Target, a glutaredoxin-like protein (possibly a single domain of it): MRQPNVTVYGSAACPDTQRARDFLDAQSVAYEYKDVDESPELNPYLADLNHGTRVIPTIRLNNMILINPSEQELSRELKSVTSLIDNQGGS

Starting binder, a nanobody (VHH): QVKLQESGGGLVQPGESLTLSCAVSVRSFSLYSMGWYRQAPGKQREMVASISSRGRTYYLDSVKGRFTVSRDNTKNTVKLQMNSLKPEDTAIYYCNADRWRGNILDDYWGQGTQVTVSS

This is the structural model for those sequences.
Amino acid sequence: MRQPNVTVYGSAACPDTQRARDFLDAQSVAYEYKDVDESPELNPYLADLNHGTRVIPTIRLNNMILINPSEQELSRELKSVTSLIDNQGGS
Amino acid sequence: QVKLQESGGGLVQPGESLTLSCAVSVRSFSLYSMGWYRQAPGKQREMVASISSRGRTYYLDSVKGRFTVSRDNTKNTVKLQMNSLKPEDTAIYYCNADRWRGNILDDYWGQGTQVTVSS
């Protein structure tokens, strides 16, 4: 069984970024954090992910992109990835 | 109202140098990240260099070692020193200022300055 590959693009000054990070920490989900205040070269990339609009937090969960997800949405998608891994591993 | 005005463009020979400057009229300039983009005819606009509010720099691979970005927070300016210019550097160069405000990026653009390197 593998952990999901998670990247959080965000800013320390963004409350929704901190909420998402706190949620992932509470779920013991490892993630890479990319600070958009220090890396403006990410801004064009973030636009490409969301049809020209740059929004944080943006969370990559394996191949899926979540644009400022709620805790409920993030929980649902994490459970979905875990369920798919369990089903594939069980067969 | 935020205004960015580029200057320093022109026609040069290969191997020569130019310094682009961008004057930025904005409150709290030190909180903005600054970038230089370029666009040649028929090509997509690309980031050439950036400097974060804390001074971290980024360079496009093809300009590393030749271009240097810098900022002066007391004069509200950002500069791009362009050395060893090549015909491939011919483009309109745009100054850009970015700031994340909550979840949304506020960004502002200058009108551009032409750089032409003769072939």

Residues are numbered sequentially along each chain, not by an antibody scheme. The nanobody's CDR1 and CDR2 loops, with framework residue Met47, face an acidic stretch of the target around Glu38, Pro40 and Glu41. Its CDR3 reaches the target's Asp16, Asn43 and the loop from Arg54 to Ile56. Both chains have an Arg54.

All structures and outcomes here are model-based predictions, untested by experiment. Each mutant is compared with the reference, the best design so far, which is initially the starting binder.

Tell me plainly: does Arg56→His in CDR2 help or harm binding?

Prediction: It harms binding. The binder's Arg56 lies against the target's Glu38, hydrogen-bonds to its backbone and forms a salt bridge with Glu41. Histidine, shorter and mostly uncharged, only grazes Glu38. A new contact between the binder's Met47 and the target's Pro44 apparently cannot make up for this, and arginine stays.

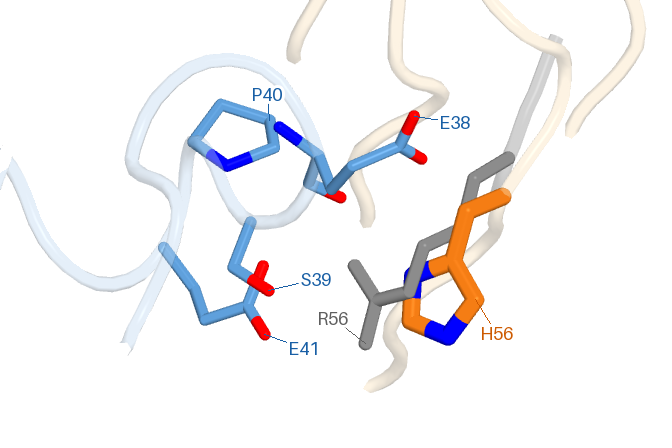
Arg56→His beside target residues Glu38 to Glu41, with the old side chain in gray, the new one in orange and the target's residues in blue. Each close-up shows one of several predicted models, with close polar atoms joined by dashes; the text goes by what most predictions agree on, which may be fewer bonds.

Hypothetically, would Tyr58→Leu in CDR2 make this nanobody a better binder or a worse one?

Prediction: Much worse. The binder's Tyr58 rests against the target's Glu41, whereas the leucine mutant cannot be placed reliably on the target. A branched aliphatic side chain may be a poor substitute for a flat ring with a polar edge.

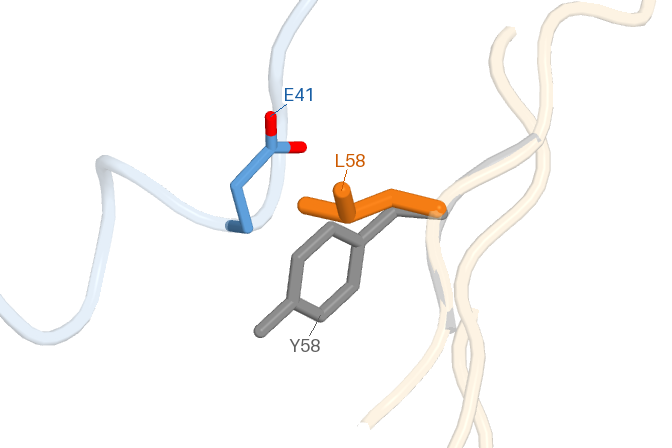
Tyr58→Leu near the target's Glu41, with the mutant overlaid on the reference pose.

Is Trp100→Met in CDR3 a gain-of-affinity replacement?

Prediction: No, affinity falls sharply. The binder's Trp100 nestles among the target's Val36, Asn43, Leu46, Arg54, Val55 and Ile56, and hydrogen-bonds to Asn43. With methionine, no dependable complex emerges. A thin, flexible chain probably cannot fill this largely hydrophobic site as the broad indole ring does.

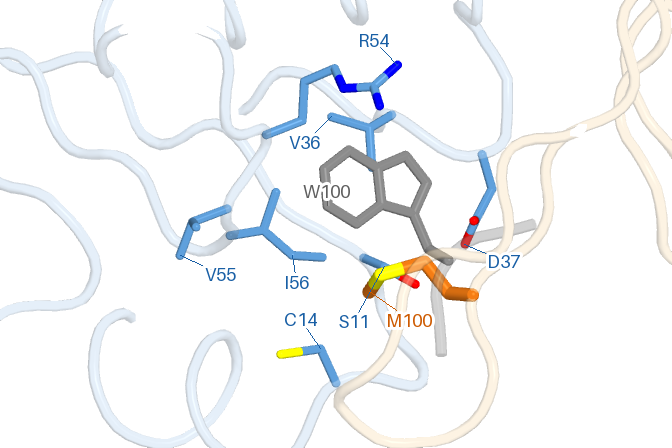
Trp100→Met overlaid on the reference pose, near target residues including Val36, Arg54, Val55 and Ile56.

Briefly, what does Gly102→Thr in CDR3 do to binding?

Prediction: It impairs it. Glycine and threonine alike make only glancing contact with the target's Cys14 and Ile56, so the contacts do not explain the loss. The loop may need a backbone conformation that glycine adopts more easily.

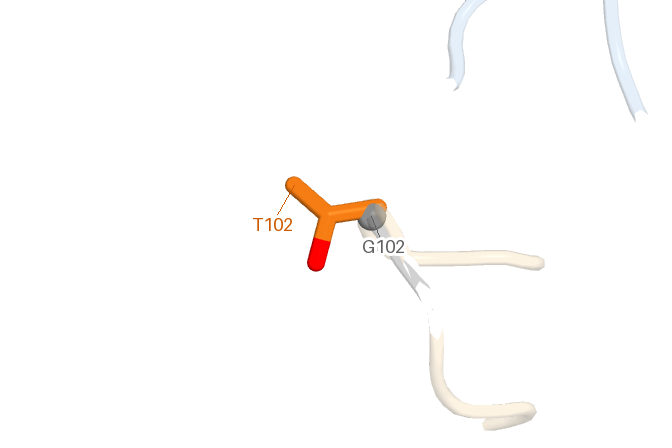
Gly102→Thr, with no target residue near enough to be drawn.

Should I welcome Ser33→His in CDR1, or worry about it?

Prediction: Worry, since binding worsens greatly. The binder's small Ser33 sits against the target's Pro40, and the histidine mutant has no trustworthy binding pose. There may be too little room for a ring here.

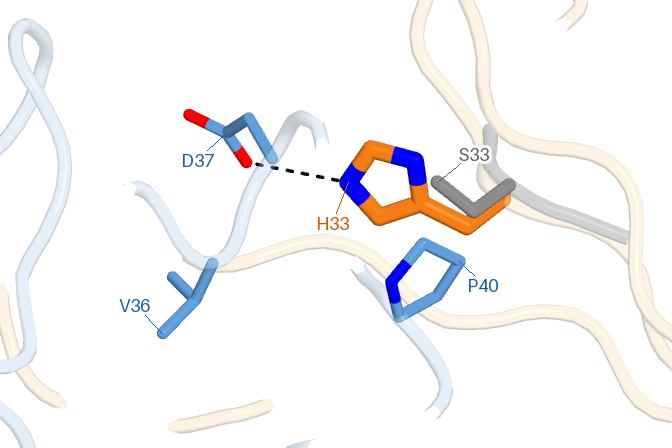
Ser33→His beside the target's Val36, Asp37 and Pro40.

Suppose Gly102→Met were present in CDR3. Would the nanobody bind more strongly or more weakly?

Prediction: More weakly. Despite its length, methionine merely brushes the target's Cys14 and Ile56, as glycine does. The binder's Tyr37 gains contact with the target's Pro44, to no net benefit. Two quite different side chains now fare worse than glycine, which again suggests a backbone preference.

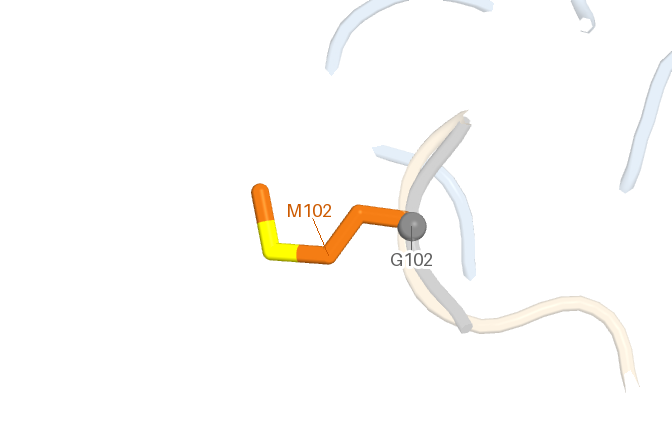
Gly102→Met, with no target residue within drawing range.

Tell me plainly: does Asn103→Ser in CDR3 help or harm binding?

Prediction: It does great harm. The binder's Asn103 contacts and hydrogen-bonds to the target's Asp16, and bonds to the backbone of Ile56 through both its side chain and its own backbone. Serine keeps none of these bonds and just skims Cys14 and Ile56. It is probably too short to bridge the site, and new contacts from the binder's Tyr37 and Met47 to the target's Pro44 do not compensate.

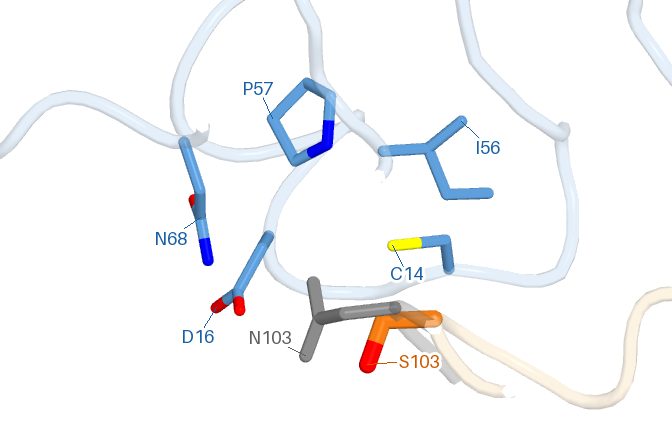
Asn103→Ser among the target's Cys14, Asp16, Ile56, Pro57 and Asn68.

Hypothetically, would Leu105→Ala in CDR3 leave this nanobody worse at binding the target, or better?

Prediction: Better. The binder's Leu105 leans on the target's Asn43 and Arg54, while alanine hardly reaches Arg54. The binder's Trp100 also loses its contact and hydrogen bond with the target's Asn43. However, the binder's Asp98 gains a salt bridge to the target's Arg54, so trimming leucine may make room for a more valuable pairing. This mutant becomes the reference.

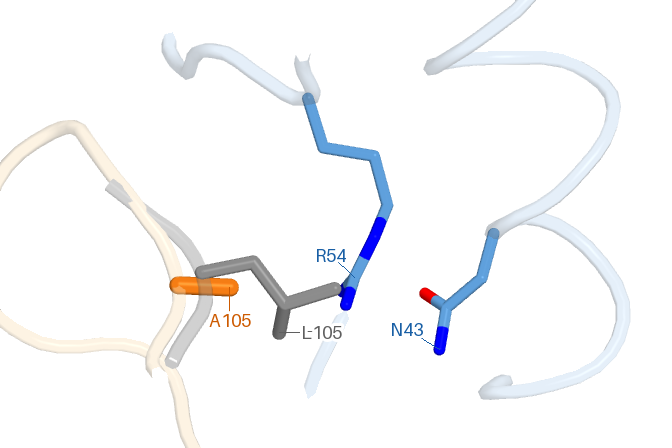
Leu105→Ala beside the target's Asn43 and Arg54.

Is Ala105→Pro in CDR3 a gain-of-affinity replacement?

Prediction: No, it greatly reduces affinity. Proline presses more closely on the target's Arg54 than alanine does, and the binder's Trp100 regains its hydrogen bond to Asn43. But Trp100 loses the target's Leu46, and the binder's Asn103 loses its packing against Asp16 and its backbone-to-backbone bond with Ile56. Proline's constrained backbone probably distorts the loop, so Ala105 remains.

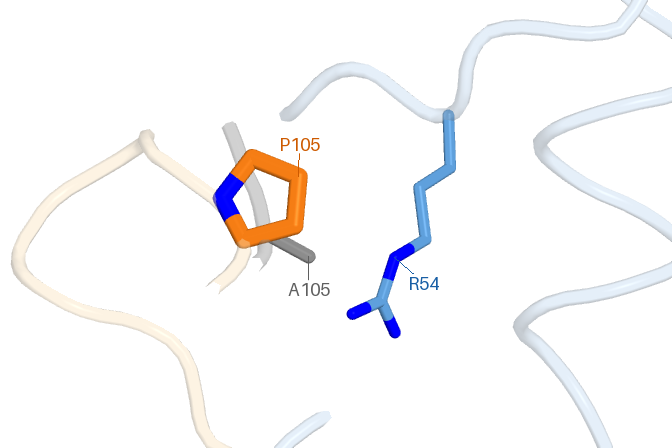
Ala105→Pro next to the target's Arg54.

Briefly, how does Ser33→Gly in CDR1 affect binding?

Prediction: It impairs it. Serine fits against the target's Pro40, which glycine scarcely touches. Taken with the histidine mutant, this suggests that the position needs a small side chain, and that having none leaves a gap.

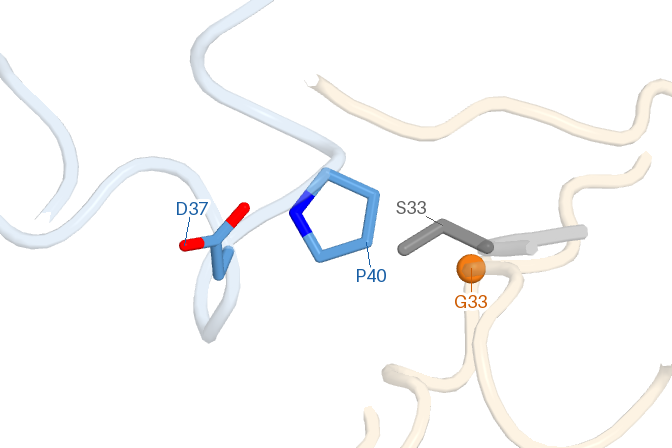
Ser33→Gly near the target's Asp37 and Pro40.

Is Ser50→Glu in CDR2 cause for hope or for concern?

Prediction: Concern, as binding is much weaker. The binder's Ser50 also lies against the target's Pro40, and with glutamate the complex has no well-defined arrangement. The replacement adds both bulk and negative charge near the target's Glu41, and either could be responsible.

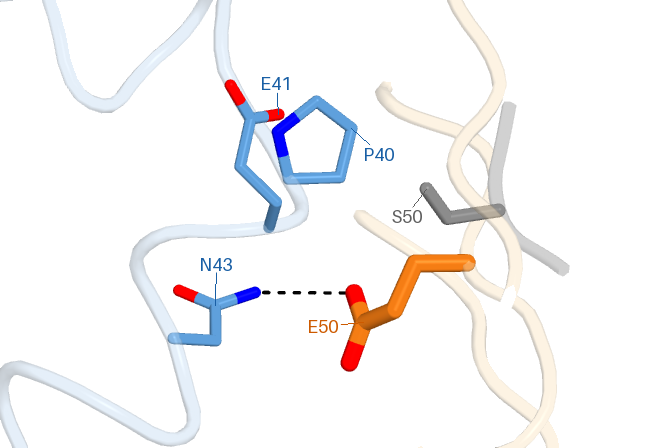
Ser50→Glu beside the target's Pro40, Glu41 and Asn43.

Suppose Ile104→Tyr were present in CDR3. Would this be a stronger binder or a poorer one?

Prediction: A stronger one. Isoleucine is only in marginal contact with the target's Arg54 and Val55, whereas tyrosine settles against Thr53 and Val55. Its longer, flat side chain seems to cover surface that isoleucine leaves unused. This mutant, carrying both Tyr104 and Ala105, becomes the reference.

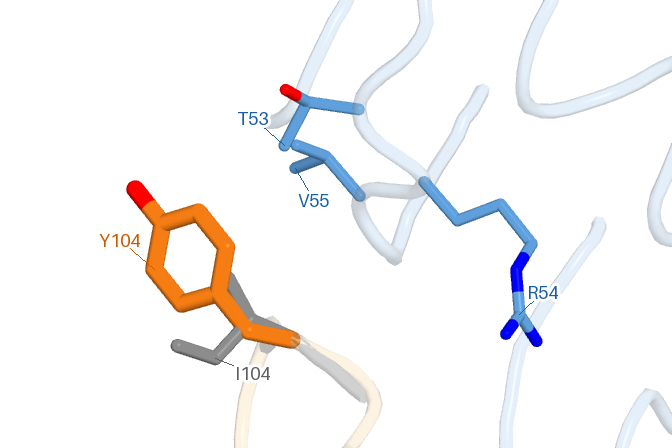
Ile104→Tyr alongside the target's Thr53, Arg54 and Val55.

Tell me plainly: does Ser33→Trp in CDR1 help or harm binding?

Prediction: It harms it severely. In the current reference, the binder's Ser33 both touches the target's Pro40 and hydrogen-bonds to the backbone of Asp37. Tryptophan contacts Asp37, Glu38 and Pro40 but lacks that bond. The binder's Ser52 also loses its hold on the target's Glu38, and Arg56 its salt bridge to Glu41, although Ala105 gains contact with the target's Arg54. The large ring appears to pry CDR2 away from its partners.

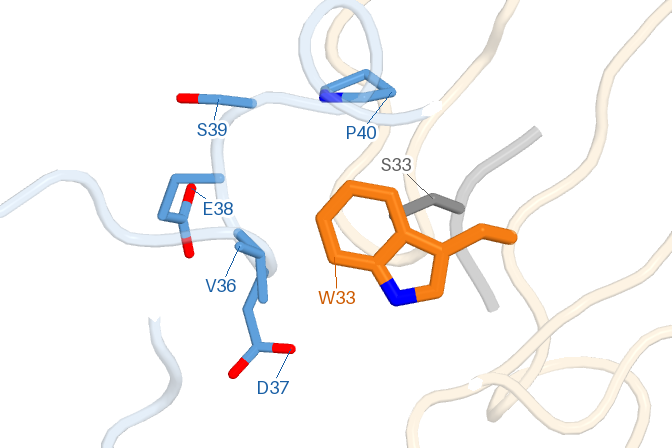
Ser33→Trp beside target residues Val36 to Pro40.

Hypothetically, with Tyr104→Gly in CDR3, would the nanobody be worse at holding the target, or better?

Prediction: Far worse. Glycine removes the ring that rests on the target's Thr53 and Val55, and the mutant finds no convincing pose. It may also loosen the loop next to the binder's Asn103. The order of tyrosine, then isoleucine, then glycine is consistent with a need for side-chain bulk.

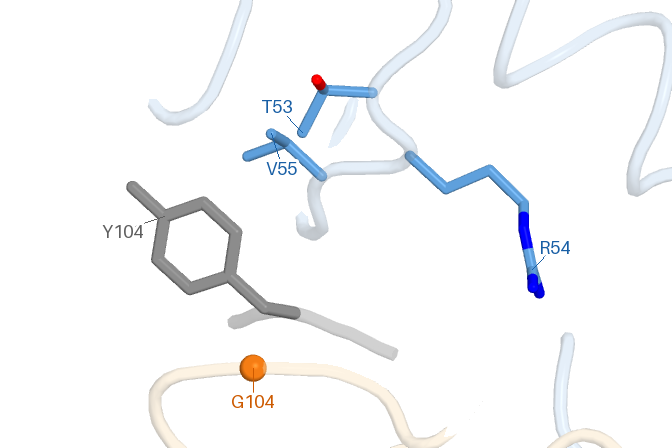
Tyr104→Gly overlaid on the reference pose, near the target's Thr53, Arg54 and Val55.

Is Ala105→Asp in CDR3 a gain-of-affinity replacement?

Prediction: No, affinity drops steeply. Aspartate forms a salt bridge with the target's Arg54, which alanine only brushes. The binder's Tyr37 and Met47 pick up the target's Pro44, and Trp100 bonds to Asn43 again. Meanwhile, the binder's Ser33 loses its bond to the target's Asp37, and Met47 loses Pro40.

These contacts do not clearly account for so large a drop. One possibility is that another acid near the binder's Asp98 and Asp107 crowds like charges together and shifts the fit.

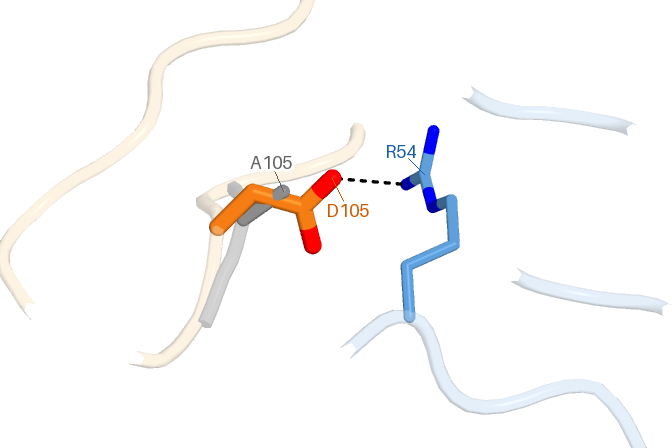
Ala105→Asp next to the target's Arg54.

Briefly, what does Tyr58→His in CDR2 do to binding?

Prediction: It has little effect. Histidine rests on the target's Glu41 as tyrosine does, though the binder's Ser33 loses its bond to the backbone of the target's Asp37. Since leucine fares so badly here, a flat aromatic ring seems to be what matters. With no clear gain, the reference keeps Tyr58.

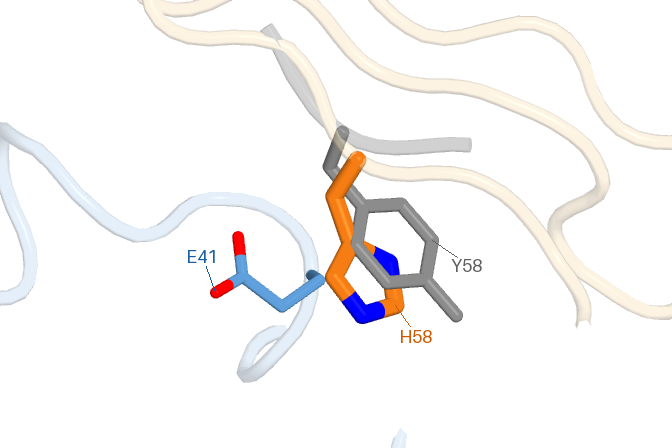
Tyr58→His against the target's Glu41.

Should I be pleased or worried to see Trp100→Lys in CDR3?

Prediction: Worried, because binding deteriorates badly. In the reference, the binder's Trp100 fits among the target's Val36, Leu46, Arg54, Val55 and Ile56. The lysine mutant yields no reliable complex. Like methionine, lysine lacks the ring's breadth, and it would also bring a positive charge into a greasy site beside the target's Arg54.

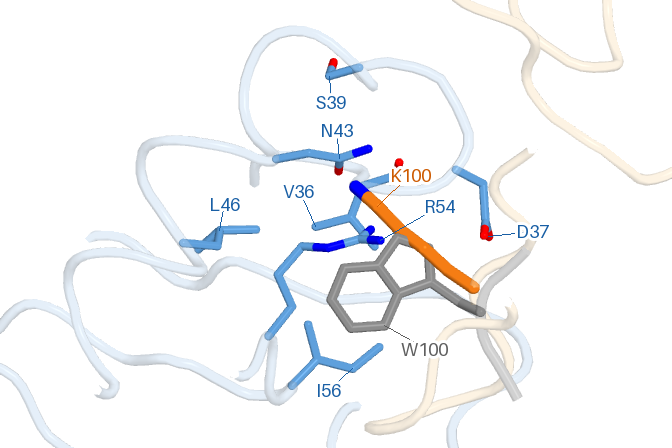
Trp100→Lys overlaid on the reference pose, near target residues including Val36, Leu46, Arg54 and Ile56.

Suppose Ser52→Phe were present in CDR2. Would the nanobody bind more strongly or more weakly?

Prediction: Much more weakly. The binder's Ser52 touches the target's Glu38 and Pro40 and hydrogen-bonds to Glu38. Phenylalanine keeps both contacts and adds Asp37, but cannot make the bond. The binder's Ser33 also loses its hold on the target's Asp37 and Pro40, and Met47 loses Glu41. As at position 33, a bulky ring seems to displace its neighbors.

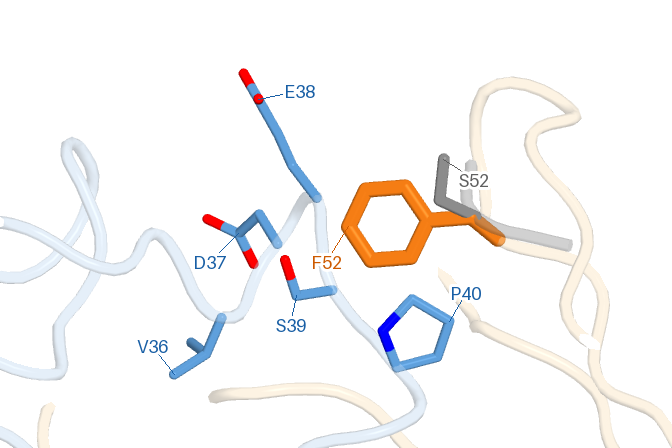
Ser52→Phe beside target residues Val36 to Pro40.

Tell me plainly: does Asp107→Ser in CDR3 help or harm binding?

Prediction: Neither, really. The binder's Asp107 forms a salt bridge with the target's Arg54, while serine is almost out of reach of it. The bridge may be dispensable because the binder's Asp98 already pairs with that arginine. The reference keeps Asp107.

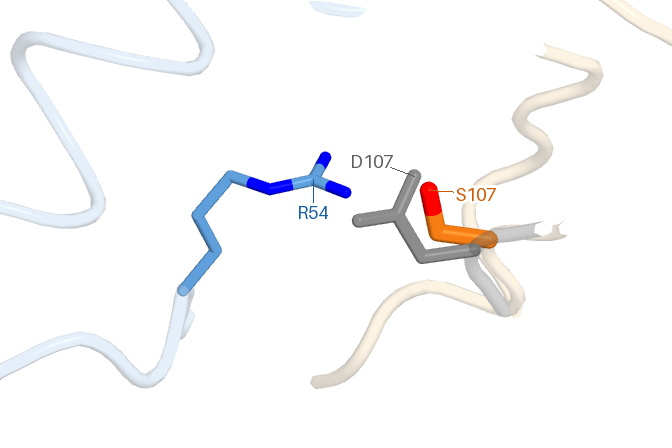
Asp107→Ser near the target's Arg54.

The best design overall carries Ile104→Tyr and Leu105→Ala. It is predicted to bind far better than the starting nanobody, and its interface is modelled with confidence.

Final binder: QVKLQESGGGLVQPGESLTLSCAVSVRSFSLYSMGWYRQAPGKQREMVASISSRGRTYYLDSVKGRFTVSRDNTKNTVKLQMNSLKPEDTAIYYCNADRWRGNYADDYWGQGTQVTVSS

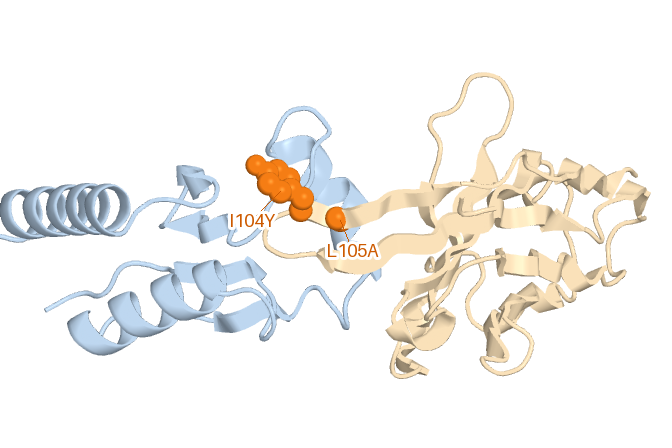
The final complex, with the target in pale blue, the binder in pale orange and the side chains that differ from the start as orange spheres.

In CDR3, the predictions favor tryptophan at position 100 for the target's hydrophobic patch of Val36, Leu46, Val55 and Ile56, and asparagine at 103 to link the target's Asp16 and Ile56 backbone. They favor tyrosine at 104, against the target's Thr53 and Val55, and glycine at 102. At 105, small, neutral alanine does better than leucine, proline or aspartate. The binder's Asp98 then pairs with the target's Arg54, and the additional bridge from Asp107 appears optional.

Around the target's Glu38, Pro40 and Glu41, the predictions favor serines at binder positions 33, 50 and 52, arginine at 56, and an aromatic ring, tyrosine or histidine, at 58. They disfavor rings at 33 or 52, glutamate at 50, glycine at 33 or 104, and slender chains at 100. An added contact or salt bridge is not enough in itself: on this target, the predictions favor side chains that fit while preserving the main contacts of their neighbors.